The target was a helix-turn-helix protein from Streptomycetaceae.

Target sequence: MSRDQDPDQPVSPAEFFGREIQRRRELMGLTQAKLGEQIVMSPQMIAHFEAARRKPRLDDAKRLDQALCSDGFFFRMRRALDDRRFADHFATAVELEQLATVIKCFAPSLVPGLLQTEDYAKAVFRAGAVNPTGRDVEKLVANRLERAKILDGQGGPCMWALLDEHVLRRPVGGPATMARQLRHIAGLIRRGRVRTHVVPFSAGAHALLESMLVLMCFADAPPVAYVEGVQTGRVLDDPAVVDKCSSAYDLALGDALSAEDSLALIEEVADTYDRDC

Starting binder sequence: SAIAEVTRQLAELIPDIYRLGSIVLAGKGVSVEEMRRMHRELMRELKRIQREVERLLREHPRSRDLKLARYRGKWSEGFLEFLEEEIEYLARKQ

Folding the sequences together gives this model.
Amino acid sequence: MSRDQDPDQPVSPAEFFGREIQRRRELMGLTQAKLGEQIVMSPQMIAHFEAARRKPRLDDAKRLDQALCSDGFFFRMRRALDDRRFADHFATAVELEQLATVIKCFAPSLVPGLLQTEDYAKAVFRAGAVNPTGRDVEKLVANRLERAKILDGQGGPCMWALLDEHVLRRPVGGPATMARQLRHIAGLIRRGRVRTHVVPFSAGAHALLESMLVLMCFADAPPVAYVEGVQTGRVLDDPAVVDKCSSAYDLALGDALSAEDSLALIEEVADTYDRDC
Amino acid sequence: SAIAEVTRQLAELIPDIYRLGSIVLAGKGVSVEEMRRMHRELMRELKRIQREVERLLREHPRSRDLKLARYRGKWSEGFLEFLEEEIEYLARKQ
């Protein structure tokens, strides 16, 4: 794995944490197996800590300090990573989205915002509004359409959309709006702008069943994940958490239809909505 | 260009910041006073770079490179703040 070949240039505090475990272990002449024996962990788990794929628990960080003679440094830094000391600094999820080189999203119920048409977005915002005729809906729609412009032209992110079949079957805004929405997605797929997979109902339970997810990768910065609930959202930048989210995405993708079969289904459902008009 | 120059300056500073982190973790070979000096110098340079990034962002508010530089600057600042606490811990313990 070539990641282990660049120990002098961590790009985040979490990567520094892991690389310093490795550096100090190696200076003491310990293998991963020998360090694991001292803190009651497998060598594979030590490798995960060092690569920042897994975050040690606070108790494990104390054991690392004892084994590596680091005077509590790893415990204190590990606690600092939890207290969001390094995360409270930056852009909204929208700004991160605009910076991403790769966006992978899972949508359980709504078409992802970047893929929404104007009429679909209006229907979503009106459904959630206390006053559906207000100027606030039009502003929200305009903002969403502006965000989607990163998909226009060159230099935008690679985008992968994993859609639960439920996304296709809920006629948000009615049949005509939904047909246009699905054809918009199909057009993006055919132009090669978005890679889309549908998780069919027949898959049953899968790794992302209970949560939406957006993974964002950047050229010069660590990847992040984003999760959202009602009126709230959270950017997750802990590498161990992001890695778990990425693994869950991959598992859910393994239960999805092929890209070709997904496009066929999207078009078939769009045709069904056209007949209902 | 000014955007390329400030981005380059930040990219060159970040390794020195993490090198201080390794020195603080090692806790030997470098005095607490020297660690403080290194920290002050790195923080001063980081703040200078951050000010230039913000100035350029007012002129180029959609620049991807500047937004990334702002992001990396904030990560680096947070880490230097953590290192300041660690240096002072070493000072009190000795």

All structures, and all judgments of whether a mutation helped, harmed or preserved binding, were computed rather than measured.

The first step put aspartate in place of the binder's Phe79, and the variant's predicted affinity sank far below that of the parent sequence. The phenylalanine, on the binder's third helix, had rested against the target's Pro13, Phe16 and Met77. With aspartate, no reliable complex could be modelled, probably because burying a charge in this nonpolar patch was too costly. The mutation was discarded.

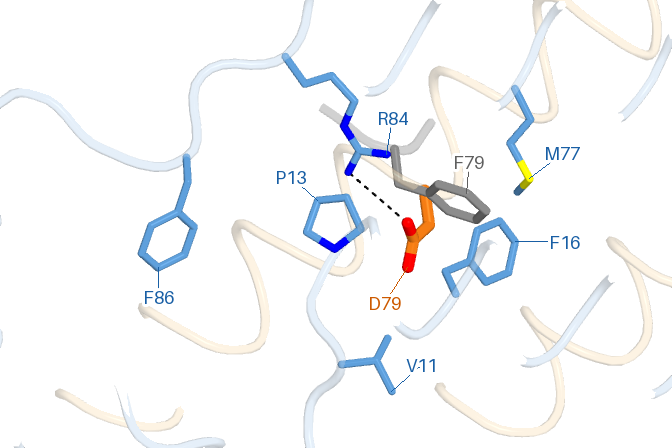
Aspartate (orange) in place of the binder's Phe79 (gray), with target residues including Pro13, Phe16 and Met77 in blue. The close-ups each come from a single predicted structure, whose polar contacts are dashed; the description keeps to bonds found in a majority of the models.

With phenylalanine in place of Leu25 and leucine in place of Phe82, the binder ended up weaker in the prediction. On the first helix, the new ring at position 25 kept the target's Phe73 and reached Phe16, but left Glu20 and Phe74. On the third, Phe82 had touched the target's Phe73, Arg76, Met77, Ala80 and Phe86, whereas leucine reached only Met77 and Ala80. An underfilled pocket was a plausible cause, although neither mutation was tested alone. Both were dropped.

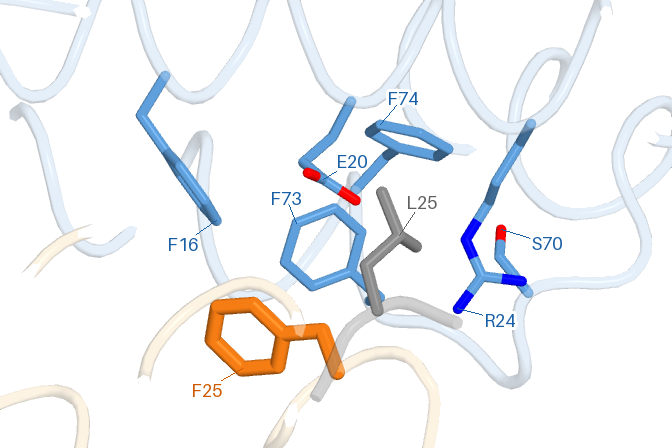
Phenylalanine in place of the binder's Leu25, near the target's Phe16, Glu20, Arg24 and Phe73.

According to the model, aspartate in place of the binder's Leu25 likely had little effect on binding. It stayed against the target's Phe73 and formed salt bridges with Arg23 and Arg24, but lost Phe74 and lay close to the negatively charged Glu20. Gains and penalties may have cancelled, and the parent sequence was retained.

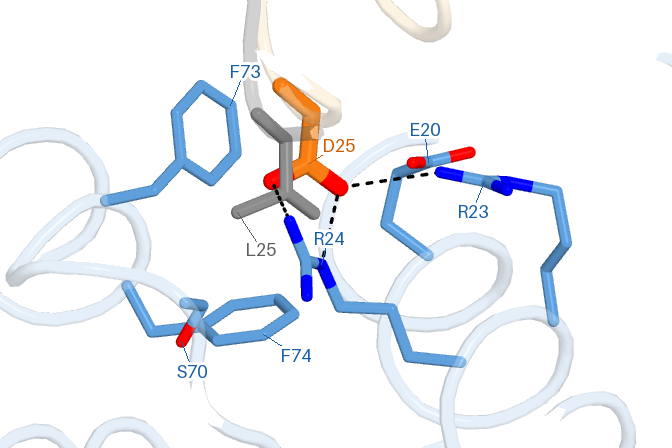
Aspartate in place of the binder's Leu25, near the target's Glu20, Arg23, Arg24 and Phe73.

The next step put alanine in place of the binder's Tyr71 and isoleucine in place of Phe79, and predicted affinity stayed about level. Tyr71, on the third helix, had lain against the target's His89, Phe90, Leu96 and Ala221, of which alanine kept only Phe90. Isoleucine held on to the target's Phe16 and traded Pro13 and Met77 for Phe86 as the binder shifted. The result suggested that the tyrosine ring was dispensable and that position 79 could accept another nonpolar side chain, at least in this pairing. Neither mutation was kept.

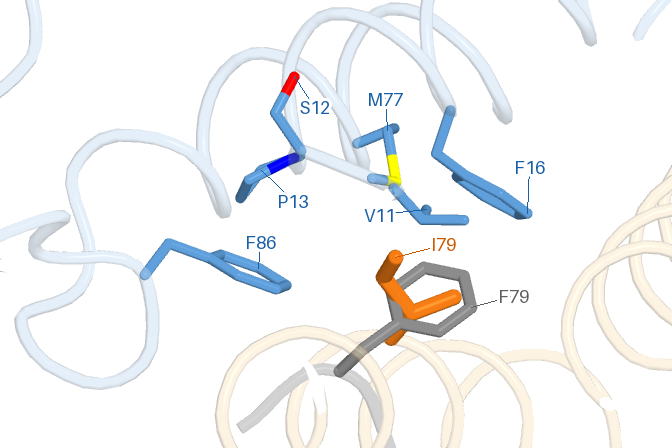
Isoleucine in place of the binder's Phe79, near the target's Pro13, Phe16, Met77 and Phe86.

Given isoleucine in place of Arg70 and methionine in place of Phe82, the binder was predicted to end up far weaker. Position 70, on the third helix, made no consistent contact with either side chain. Methionine, like leucine before it, met the target's Met77 and Ala80 but missed Phe73, Arg76 and Phe86. This again hinted that the pocket preferred a broad aromatic ring, though the contacts did not clearly explain the steeper fall. The pair was rejected.

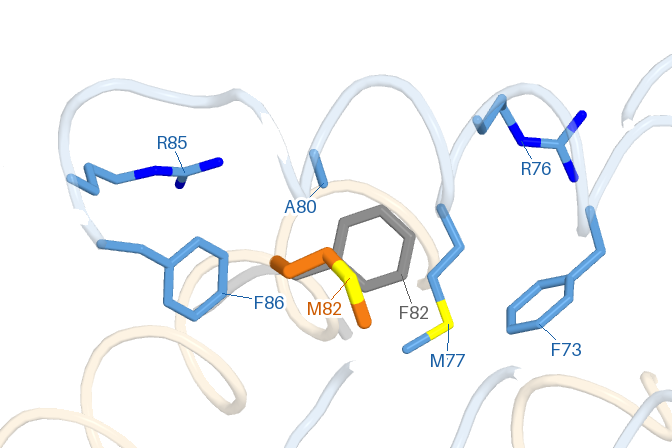
Methionine in place of the binder's Phe82, near the target's Phe73, Arg76, Met77 and Ala80.

The model indicated that methionine in place of the binder's Val24, together with tyrosine in place of Phe79, likely diminished binding greatly. Val24, on the first helix, had only grazed the target's Phe73, and methionine found no lasting partner. Tyrosine kept the target's Phe16 and Met77 but lost Pro13. The tolerated isoleucine variant had also lost Pro13, so a hydroxyl in nonpolar surroundings was a likelier explanation, although methionine may have contributed. The parent sequence stood.

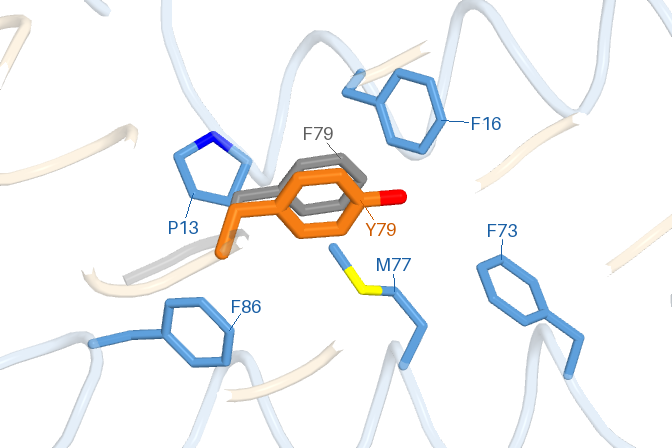
Tyrosine in place of the binder's Phe79, near the target's Pro13, Phe16 and Met77.

With tryptophan in place of the binder's Glu86, computed affinity fell far below that of the parent sequence. The glutamate, on the third helix, had touched the target's Phe73 and formed a salt bridge with Arg76. The binder now sat differently, with tryptophan against the target's Gln9, Pro10, Pro13 and Phe86. Exchanging a charge pair for a bulky ring apparently disturbed the original fit, and the mutation was set aside.

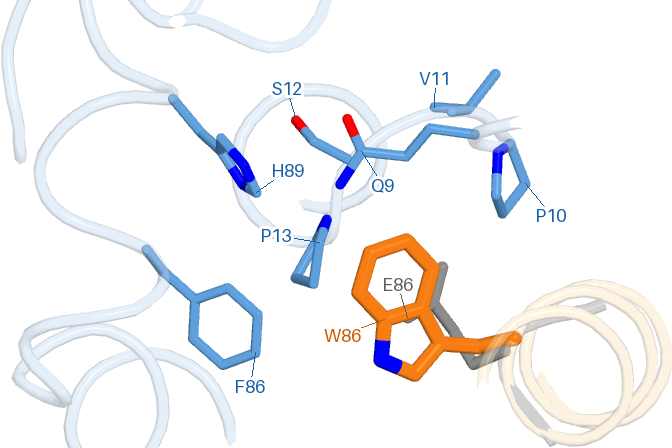
Tryptophan in place of the binder's Glu86, with the old binder laid onto the new pose, near the target's Gln9, Pro10, Pro13 and Phe86.

Valine in place of Leu25 and aspartate in place of Phe82 left a binder expected to be much weaker. It could not be placed on the target with confidence, so its contacts were unknown. Since position 25 had tolerated even aspartate, suspicion fell on the charge entering the largely hydrophobic pocket around position 82, but this step did not separate the two. Neither was carried forward.

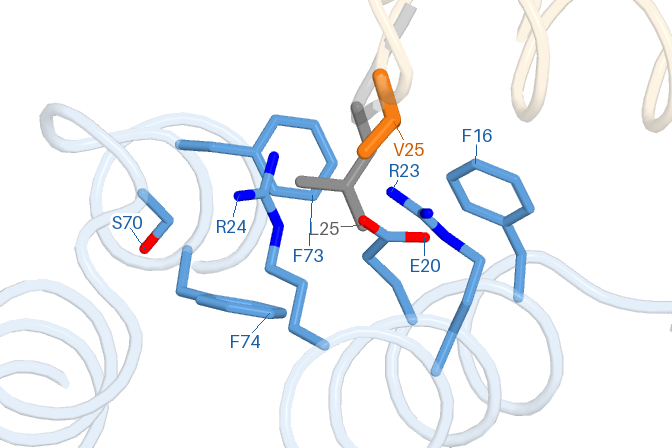
Valine in place of the binder's Leu25, near the target's Glu20, Arg24, Phe73 and Phe74.

By the model's account, leucine in place of the binder's Tyr18 and tyrosine in place of Glu86 likely reduced binding sharply. No trustworthy arrangement of the complex emerged. Tyr18, on the first helix, had covered the target's Pro10, Ser12 and Phe16, while Glu86 had paired with the target's Arg76. Removing either the ring or the charge could have mattered, and both mutations were abandoned.

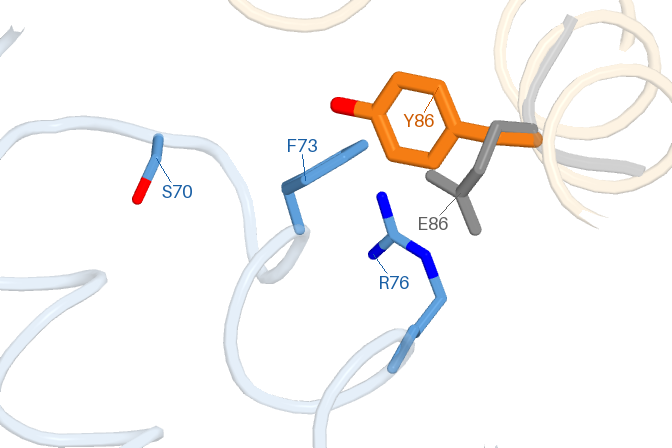
Tyrosine in place of the binder's Glu86, with the variant laid onto the earlier design's pose, near the target's Ser70, Phe73 and Arg76.

The following step put aspartate in place of the binder's Ala26 and leucine in place of Tyr71, and predicted affinity rose above that of the parent sequence. Ala26, on the first helix, had merely brushed the target's Arg24, whereas aspartate formed salt bridges with Arg23 and Arg24. Leucine exchanged the tyrosine's partners for the target's Ala91 and Leu99. Complementary charge, a better nonpolar fit or both could have been responsible. This variant became the parent sequence.

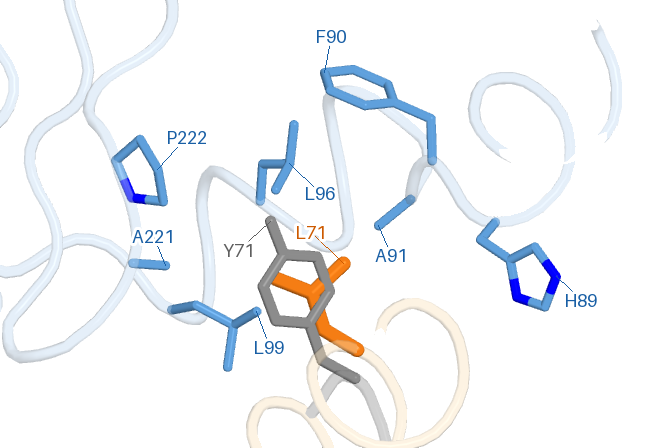
Leucine in place of the binder's Tyr71, near the target's His89, Phe90, Ala91, Leu96 and Leu99.

With glutamate in place of Arg64 and leucine in place of Glu86, the binder came out far weaker than its new parent in the prediction. Arg64, on the third helix, had touched the target's Leu99 and hydrogen-bonded to the backbone of Ala100 and Gly155. The variant gave no dependable complex. Removing the partner of the target's Arg76 was again a plausible cause, though the charge reversal at position 64 could not be excluded. The pair was discarded.

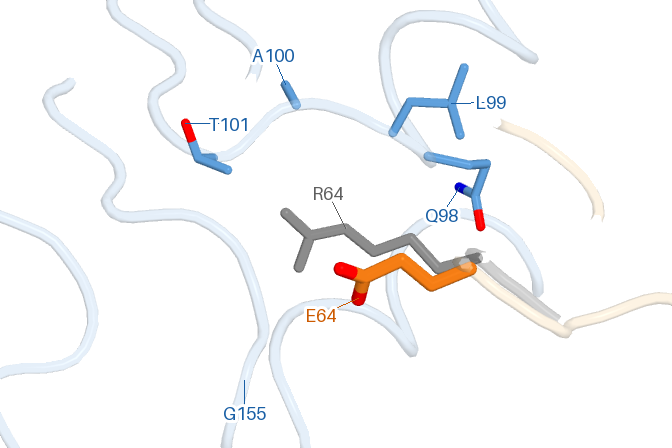
Glutamate in place of the binder's Arg64, with the variant laid onto the earlier design's pose, near the target's Leu99, Ala100 and Gly155.

In the model, proline in place of the binder's Arg64 and lysine in place of Arg72 likely enhanced binding. Proline gave up the hydrogen bonds but nestled against the target's Leu99, Phe218 and Ala221. It sat at the start of the third helix, where its rigid ring would be easily accommodated. Further along, the salt bridge from position 72 moved from the target's Asp220 to Asp237, and the binder's Lys67 gained one with the target's Glu95. Neither mutation could be credited alone, and both entered the parent sequence.

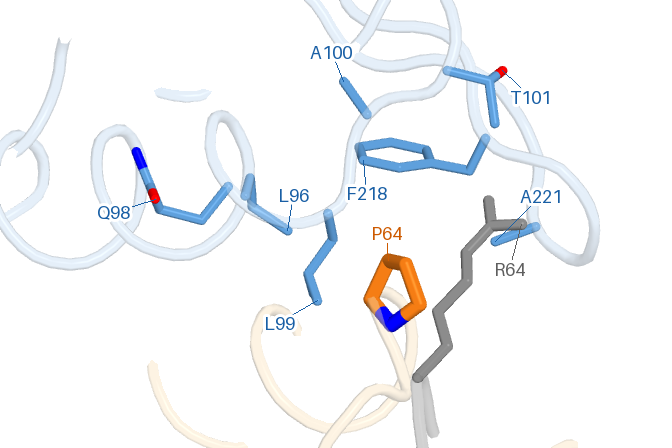
Proline in place of the binder's Arg64, near the target's Leu99, Phe218 and Ala221.

With alanine in place of the binder's Leu25, expected affinity remained about level with that of the parent sequence. Alanine still touched the target's Glu20 and Phe73, and its backbone hydrogen-bonded to Arg24, although the binder's Ser22 lost its hydrogen bond to the target's Glu20. As the aspartate variant had suggested, leucine's bulk seemed to add little here. The mutation was not adopted.

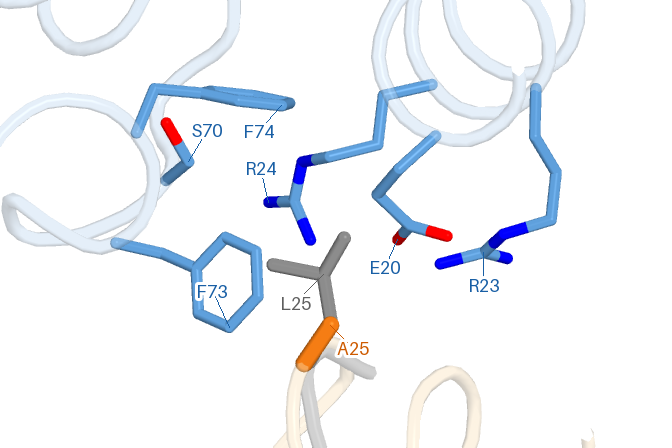
Alanine in place of the binder's Leu25, near the target's Glu20, Arg24 and Phe73.

Aspartate in place of Trp75 gave a binder predicted to be stronger. The tryptophan, on the third helix, had spread across the target's Val11, Ser12, Pro13 and His89. Aspartate kept Pro13 and hydrogen-bonded to the target's His89 and the backbone of Ala87. The binder's Ile14 now reached the target's Val11, and the binder's Lys74 met the target's Arg85 and Phe86, while the binder's Asp26 lost its salt bridges. A small polar side chain may have let the surfaces settle together more favorably. The mutation was kept.

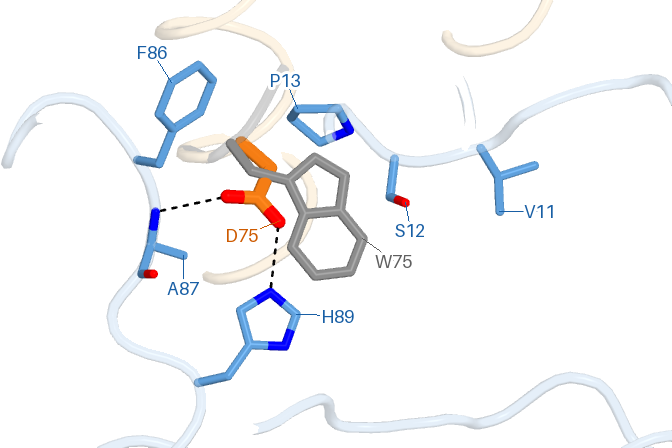
Aspartate in place of the binder's Trp75, near the target's Pro13, Ala87 and His89.

The best design overall carried Asp26, Pro64, Leu71, Lys72 and Asp75. Its interface was modelled with confidence, and it was predicted to bind far better than the starting binder.

Final binder sequence: SAIAEVTRQLAELIPDIYRLGSIVLDGKGVSVEEMRRMHRELMRELKRIQREVERLLREHPRSPDLKLARLKGKDSEGFLEFLEEEIEYLARKQ

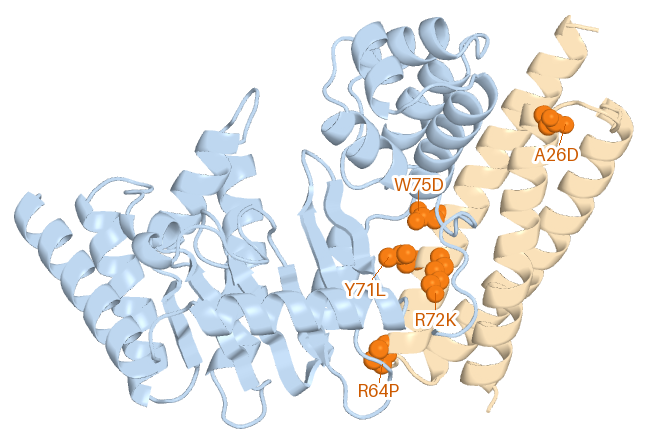
The whole final complex, with the target in pale blue, the binder in pale orange and the side chains that differ from the start as orange spheres.

The predictions favored an interface carried mainly by the binder's third helix. At its center were a nonpolar side chain at position 79, facing the target's Pro13, Phe16 and Met77, and phenylalanine at position 82, among the target's Phe73, Arg76, Met77 and Ala80. Glutamate at position 86 complemented the target's Arg76. Every variant that put a polar group at 79 or replaced Phe82 or Glu86 fared worse, making these the changes to avoid, although most were tested alongside another mutation.

Toward the start of that helix, the predictions preferred a small hydrogen-bonding aspartate to tryptophan at position 75, beside the target's His89. They also favored proline at 64, against the target's Leu99 and Phe218, together with lysine at 72 near the target's Asp237, and leucine at 71 together with aspartate at 26. Those two preferences were established only as pairs. On the first helix, Tyr18 remained against the target's Pro10 and Phe16, though its contribution was never isolated, while position 25 accepted either a small or an acidic side chain with little change in predicted binding.